The surface covered by this binder is a patch of helices and loops on an ABC transporter substrate-binding protein from Bradyrhizobium. It mixes hydrophobic side chains, including several prolines, with polar groups available for hydrogen bonds.

Target sequence: MALVTSGNGAVIREMIRAALASMGYDEDKNLIVDFREANGRYAVLPELVAELIALRPDVIIAEATPAIAAAQKATSGIPIVMAPATDPIGSGFVKSFTHPGGNITGVANMFGDLTAKTLDILRLVFPNAKKIGVLISDNPTHPALLDVAKRAAAATGIAAEGFTARNPEDIEATFVQMKDANCEVVYVLADPPRPVLPQIALKFALPTIFQVNSYVSLGGLMSYGPNIPSFFTMAAQYVDRILKGAKPADLPVERPTTFEFKINLHTAKALGLTIPEQVLLMADQVIE

Starting sequence of the 64-residue minibinder: MIVEFWTYETKNGLYAVVNYESDGTAYVRVFDEFGNEVMEPEEVEDITEEEAYELFEEAVEEYE

Predicted complex (target, then binder):
Amino acid sequence: MALVTSGNGAVIREMIRAALASMGYDEDKNLIVDFREANGRYAVLPELVAELIALRPDVIIAEATPAIAAAQKATSGIPIVMAPATDPIGSGFVKSFTHPGGNITGVANMFGDLTAKTLDILRLVFPNAKKIGVLISDNPTHPALLDVAKRAAAATGIAAEGFTARNPEDIEATFVQMKDANCEVVYVLADPPRPVLPQIALKFALPTIFQVNSYVSLGGLMSYGPNIPSFFTMAAQYVDRILKGAKPADLPVERPTTFEFKINLHTAKALGLTIPEQVLLMADQVIE
Amino acid sequence: MIVEFWTYETKNGLYAVVNYESDGTAYVRVFDEFGNEVMEPEEVEDITEEEAYELFEEAVEEYE
């Protein structure tokens, strides 16, 4: 099998290895795993995928939409497991959730479905906010997700503007732009990890809400999103089914059933914020 | 307030983060990409920015 990640894949590779080992696939005995990682540099993905395909894998796990798109472009015959995809129908990876219809199946993250709830939470904490910044990258799903955020914000009387940081090095300059545009809160769309984000946001005293929950541990103010580690154990289950003869075209796309709301009260204090008790009661985790 | 910070992503997918604050305190943490702490968080008071950078270099070296 092959594994290609859009970000750093070391922990993801180990999680997949452990899940496959629990199903009887042992890398020392009956499984070969060829691994490539783009480390957030999406332009290298076509080359990494070409290297993996040359090794003739029985199945490819592709982490996040950039890697899936590169794998789709490179092969129509080798099974591809999405781990996960954003909007897999709109991205053109599958025909439907119940019948994917091609060589691609796996896990959807459902980030686009969270935006209305996220803005409801944002308005409880920031009832007077008039403008939010939406931090995006060159991730191909981000234009459509930005449009969802703009429409949801407008429905509540909030202006939303997109700001693009293509690489981690661009993030600080992007926060300058958001401050100059009078953004009061930053909505960070999901992407492979950018651990510098919470520290930069604190430096600019800009409150954040993330689609990716791990940022709250790193110093982000709030997050609302799915359990991301579960995507990789689910992806291993798809590999097992495909290796046992299942056709990707007939394997339904899985999606998360639970979403977690997290808050960092240390960050709230550093920003001079008082979080309403009703918001604290909604949180699945509060970091003090 | 944070006056300086340093971050590093190790080859093993860990993130070393050091924040240096205006009161002379550094906060040293190492995380995985899912937000789990892989060391006990360290708070070091009454140090210079240069000493805080040395703590960052030590964390990077230990977890690289």

All structures and outcomes here came from computer prediction, and none was measured in an experiment. Each mutant was compared with the parent sequence, meaning the best design up to that point, and every substitution was made in the binder.

The first mutant combined I2Q and R29K. Loop residue I2 lay against target L202, while R29, on strand 3, grazed target S217. Predicted affinity was essentially unchanged, and the parent sequence was kept. The mutant could not be placed reliably on the target, so its contacts offered no explanation.

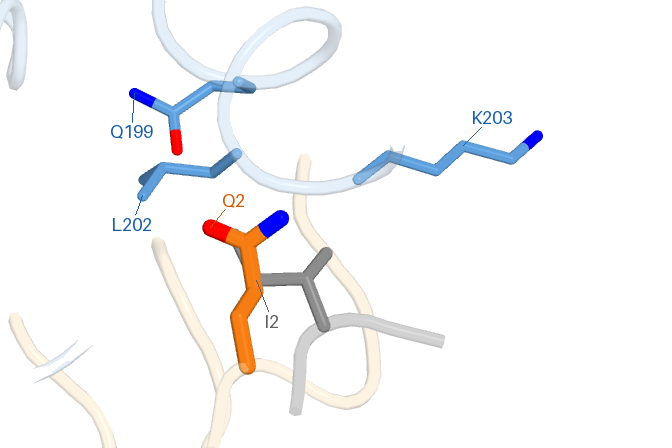
I2Q near target Q199, L202 and K203, with the old side chain gray, the new one orange and target residues blue. Dashes in these pictures mark polar contacts in a single prediction; the discussion ignores those that don't recur across predictions.

Next came T7I and F34H. T7, on strand 1, touched target V196, and loop residue F34 sat among target V11, M15, P229 and F232. Predicted affinity fell, and both substitutions were dropped. The binding mode was uncertain. Polar histidine may have suited that hydrophobic cluster poorly, although T7I could have contributed.

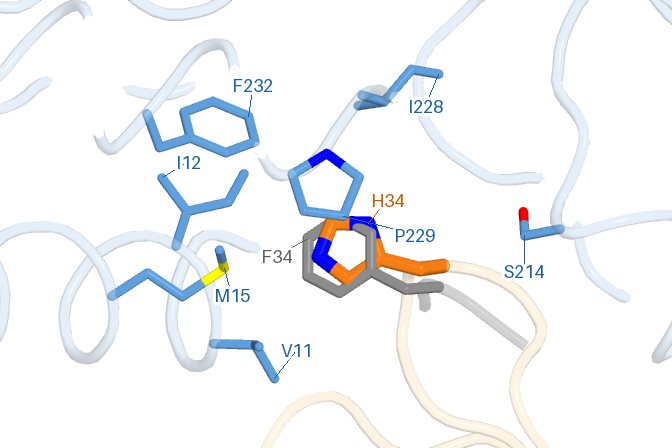
F34H, laid onto the earlier design's pose, with target V11, M15, I228, P229 and F232.

K11R and E33Q altered two loop positions. K11 brushed target N8 and A10, while E33 contacted target I12 and P193 and made a backbone hydrogen bond to target S214. Predicted affinity rose, making this mutant the parent sequence. R11 stayed peripheral, and Q33 kept the hydrogen bond but shifted onto target V11. Binder Y15 gained target L218, while binder I2 and T7 lost packing. Removing a charge beside hydrophobic residues plausibly helped, but neither substitution was tested alone.

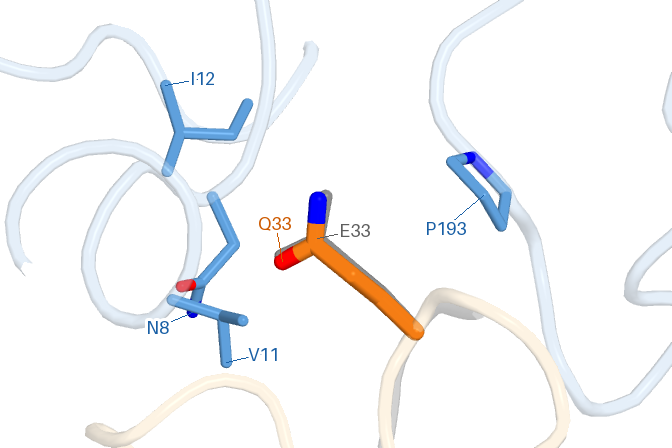
E33Q with target N8, V11, I12 and P193.

On strand 2, G13S was paired with N19Q. G13 had faint contact with target N8, A10 and V11, as N19 did with target Q199. The pair lowered predicted affinity and was discarded. No dependable pose emerged, so the cause remained open, though the backbone may have needed glycine's flexibility.

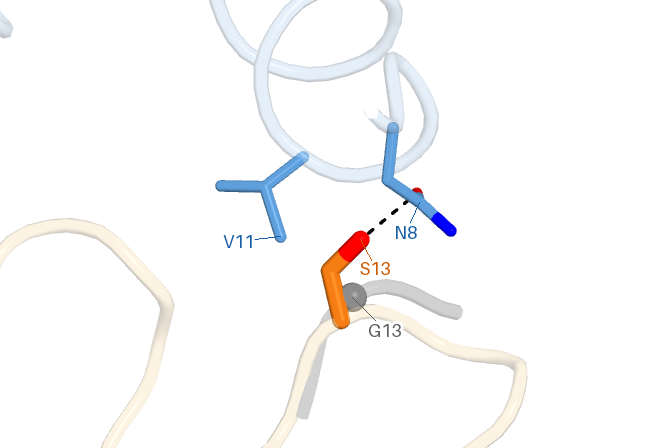
G13S beside target N8 and V11.

Y15L and F34T replaced two aromatic residues. Y15, on strand 2, covered target P193, P195 and L218, while F34 met target V11, M15, I228, P229 and F232. Predicted affinity fell sharply, and the parent sequence stood. The new contacts could not be modelled with confidence. Smaller side chains probably left hydrophobic surface uncovered, though the two losses could not be weighed separately.

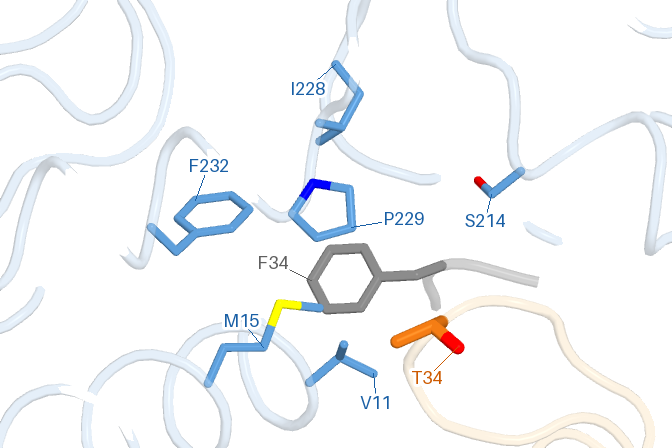
F34T with target V11, M15, I228, P229 and F232.

F31L changed a strand 3 residue that rested on target S217 and L218. This single substitution raised predicted affinity and was carried forward. L31 retained both contacts, and binder R29 gained a hydrogen bond to the backbone of target S217. Binder I2 and Y27 also reached target L202 and H266, respectively. The smaller leucine may have let its neighbours settle closer while preserving hydrophobic contact.

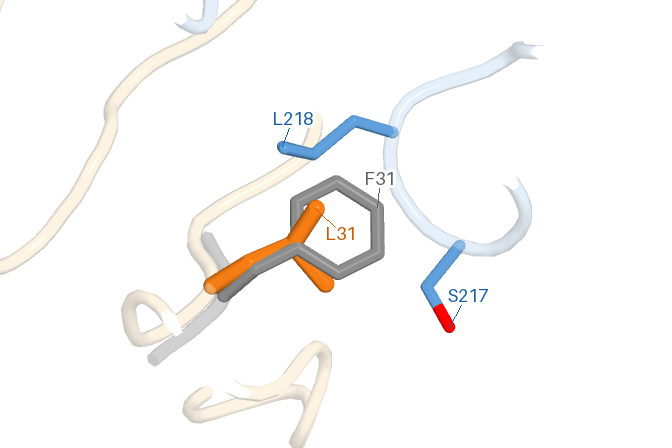
F31L against target S217 and L218.

Another strand 2 mutant carried N19S and E21L. N19 now formed a hydrogen bond with target Q199, and E21 skimmed target H266. A large fall in predicted affinity followed, and neither substitution was kept. The mutant's placement was unreliable. Serine may have been too short to preserve the bond, but replacing a charged glutamate with leucine could also have mattered.

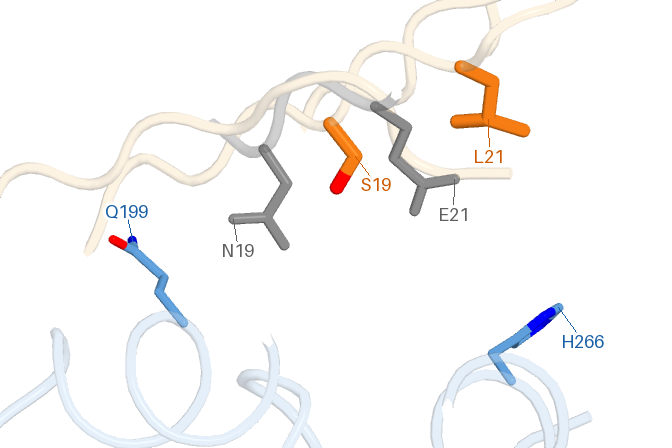
N19S and E21L with target Q199 and H266.

E9Q removed the charge from a strand 1 residue that lay against target N8 and hydrogen-bonded to it. Predicted affinity fell, so E9 stayed. Q9 only grazed target N8 and P195. Binder F5, Y15 and V17 lost contact with target K203, P193 and Q199, respectively, although binder Q33 regained target V11. The carboxylate may have helped position the sheet as a whole.

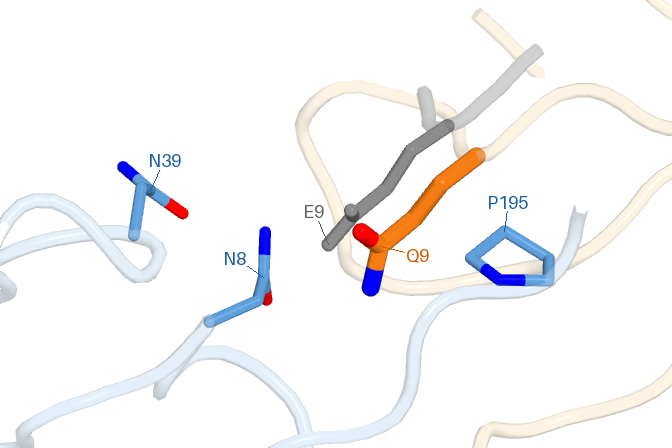
E9Q with target N8, N39 and P195.

F5I replaced a strand 1 ring that touched target Q199, I200 and K203. Predicted affinity held about level, and the parent sequence remained. I5 contacted target Q199 and L202, binder I2 reached target H266, and binder R11 made a backbone hydrogen bond to target N8. These gains may have been offset by the lost hydrogen bonds of binder E9 and N19 and the lost packing of binder V17.

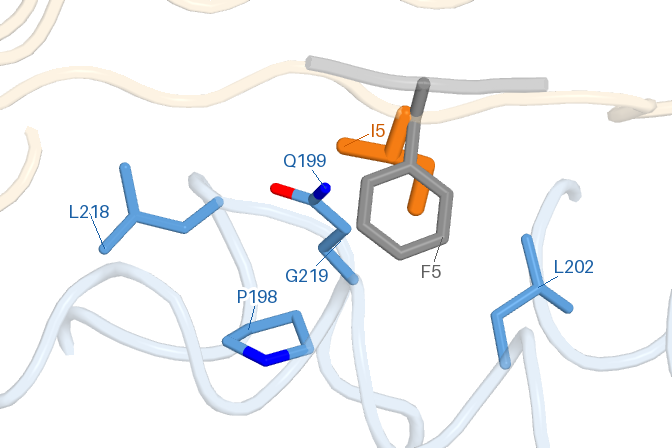
F5I, with the old binder laid onto the new pose, near target P198, Q199, L202, L218 and G219.

F5Y was then combined with R11L. F5 still lay on target Q199, I200 and K203, and R11 lightly touched target N8 and A10. The result was a fall in predicted affinity, and the mutant was set aside. Y5 contacted target V196, Q199 and I200, and L11 made a backbone hydrogen bond to target N8. Binder E9 and N19 again lost their hydrogen bonds, but F5I had tolerated that, so those losses alone did not explain the outcome.

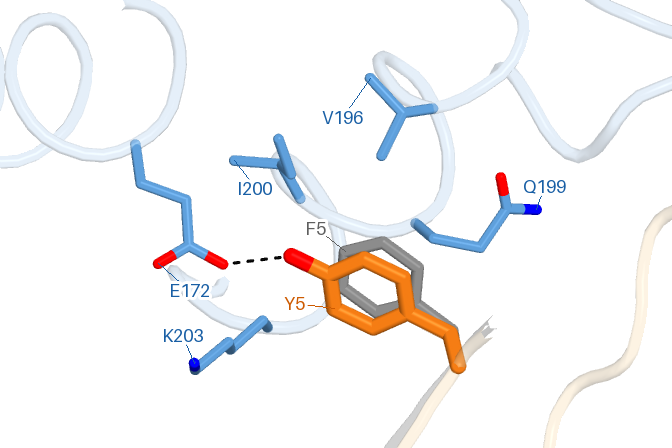
F5Y with target E172, V196, Q199, I200 and K203.

I2L moved the branch point of the side chain resting on target L202. Predicted affinity rose, and L2 entered the parent sequence. It reached both L202 and K203 on the target, while binder F5 gave up the latter contact. A backbone hydrogen bond from binder R11 to target N8 replaced the bond from binder E9. Leucine's shape probably fitted this helix better.

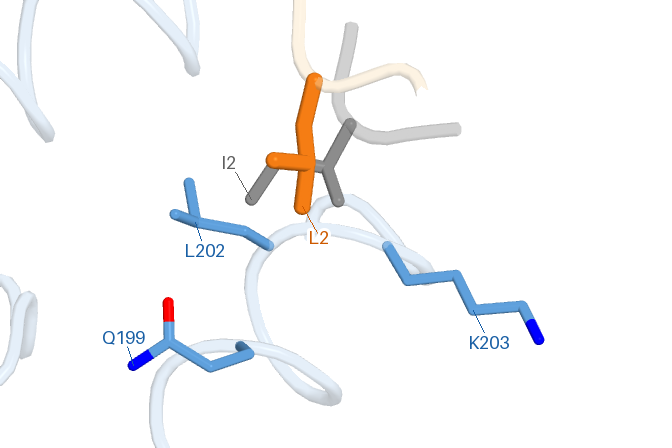
I2L beside target Q199, L202 and K203.

On strand 1, E4K was tried together with F5I. E4 had no consistent target contact, and F5 now touched target V196, Q199 and I200. With this pair predicted affinity rose, and both were retained. K4 brushed target L202, and I5 packed against target Q199 and L202. Binder M1 gained target A270, binder E9 gained target P195, and binder T7 formed a backbone hydrogen bond to target Q199, while binder Y15 and V17 lost some contacts. Since F5I alone had been neutral in an earlier parent sequence, the gain could have reflected the charge reversal, cooperation between I5 and the new L2, or both.

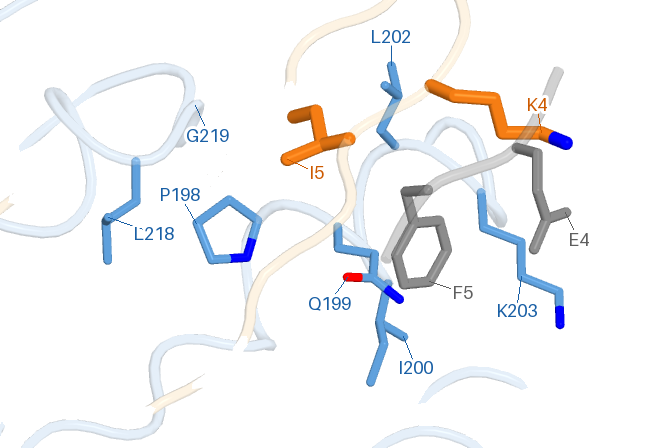
F5I and E4K with target Q199, I200, L202, K203 and G219.

T10S and N12S placed serines on strand 1 and the following loop. T10 grazed target N8, and N12 grazed target N8, A10 and V11. Predicted affinity rose, and this mutant became the parent sequence. The serines kept the same light contacts, which left the improvement unexplained.

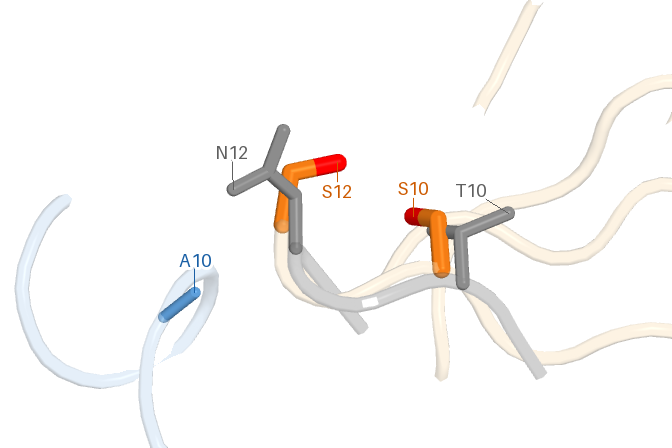
N12S and T10S near target A10.

S12W put a large ring where serine skimmed target N8, A10 and V11. Predicted affinity scarcely moved, so S12 was kept. Tryptophan touched the same residues just as lightly, although binder G13 gained a backbone hydrogen bond to target N8. The extra bulk apparently found little surface to bury.

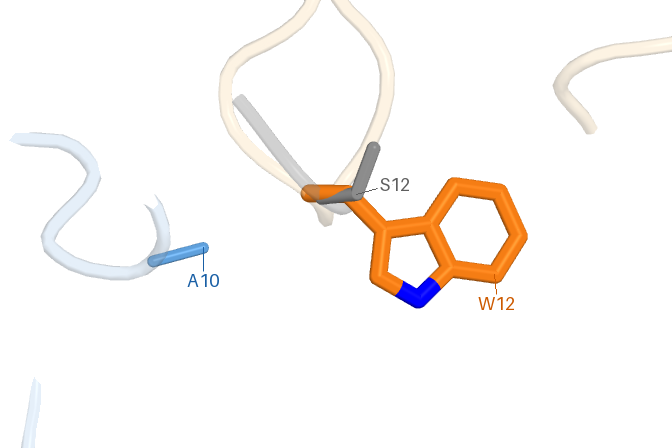
S12W near target A10.

The best design was therefore the T10S and N12S mutant, which also carried I2L, E4K, F5I, K11R, F31L and E33Q. Its predicted affinity was far above that of the start, and its interface was modelled with confidence.

Final sequence: MLVKIWTYESRSGLYAVVNYESDGTAYVRVLDQFGNEVMEPEEVEDITEEEAYELFEEAVEEYE

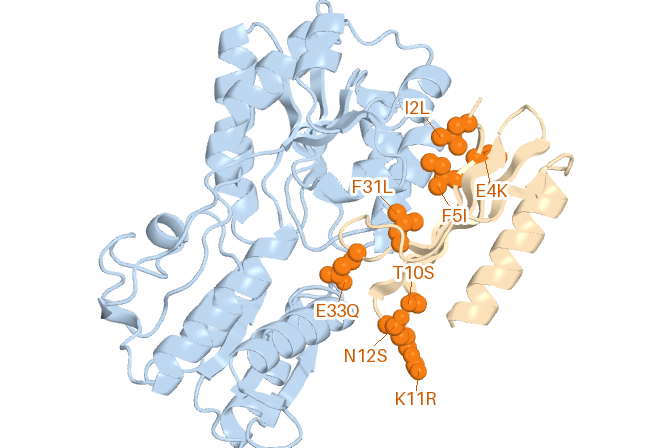
The final complex, with the target pale blue, the binder pale orange and side chains that differ from the start as orange spheres.

For this target, the predictions favored aromatic residues at two binder positions: F34 against target V11, M15, I228, P229 and F232, and Y15 over target P195 and L218. Elsewhere they leaned toward aliphatic side chains, with L31 on target S217 and L218, L2 on target L202 and H266 and, less certainly, I5 on target Q199, L202 and G219. Binder M1 extended this surface to target K269 and A270. Hydrogen bonds involving backbone atoms completed the interface, linking binder T7 to target Q199, binder Q33 to target S214, and binder R29 and G35 to target S217.

Within the binder, the predictions also favored glutamate over glutamine at position 9 and gave no reward for bulk at position 12. They argued against smaller or more polar replacements for F34, and against disturbing G13, Y15, N19 or E21, although those warnings all came from paired substitutions.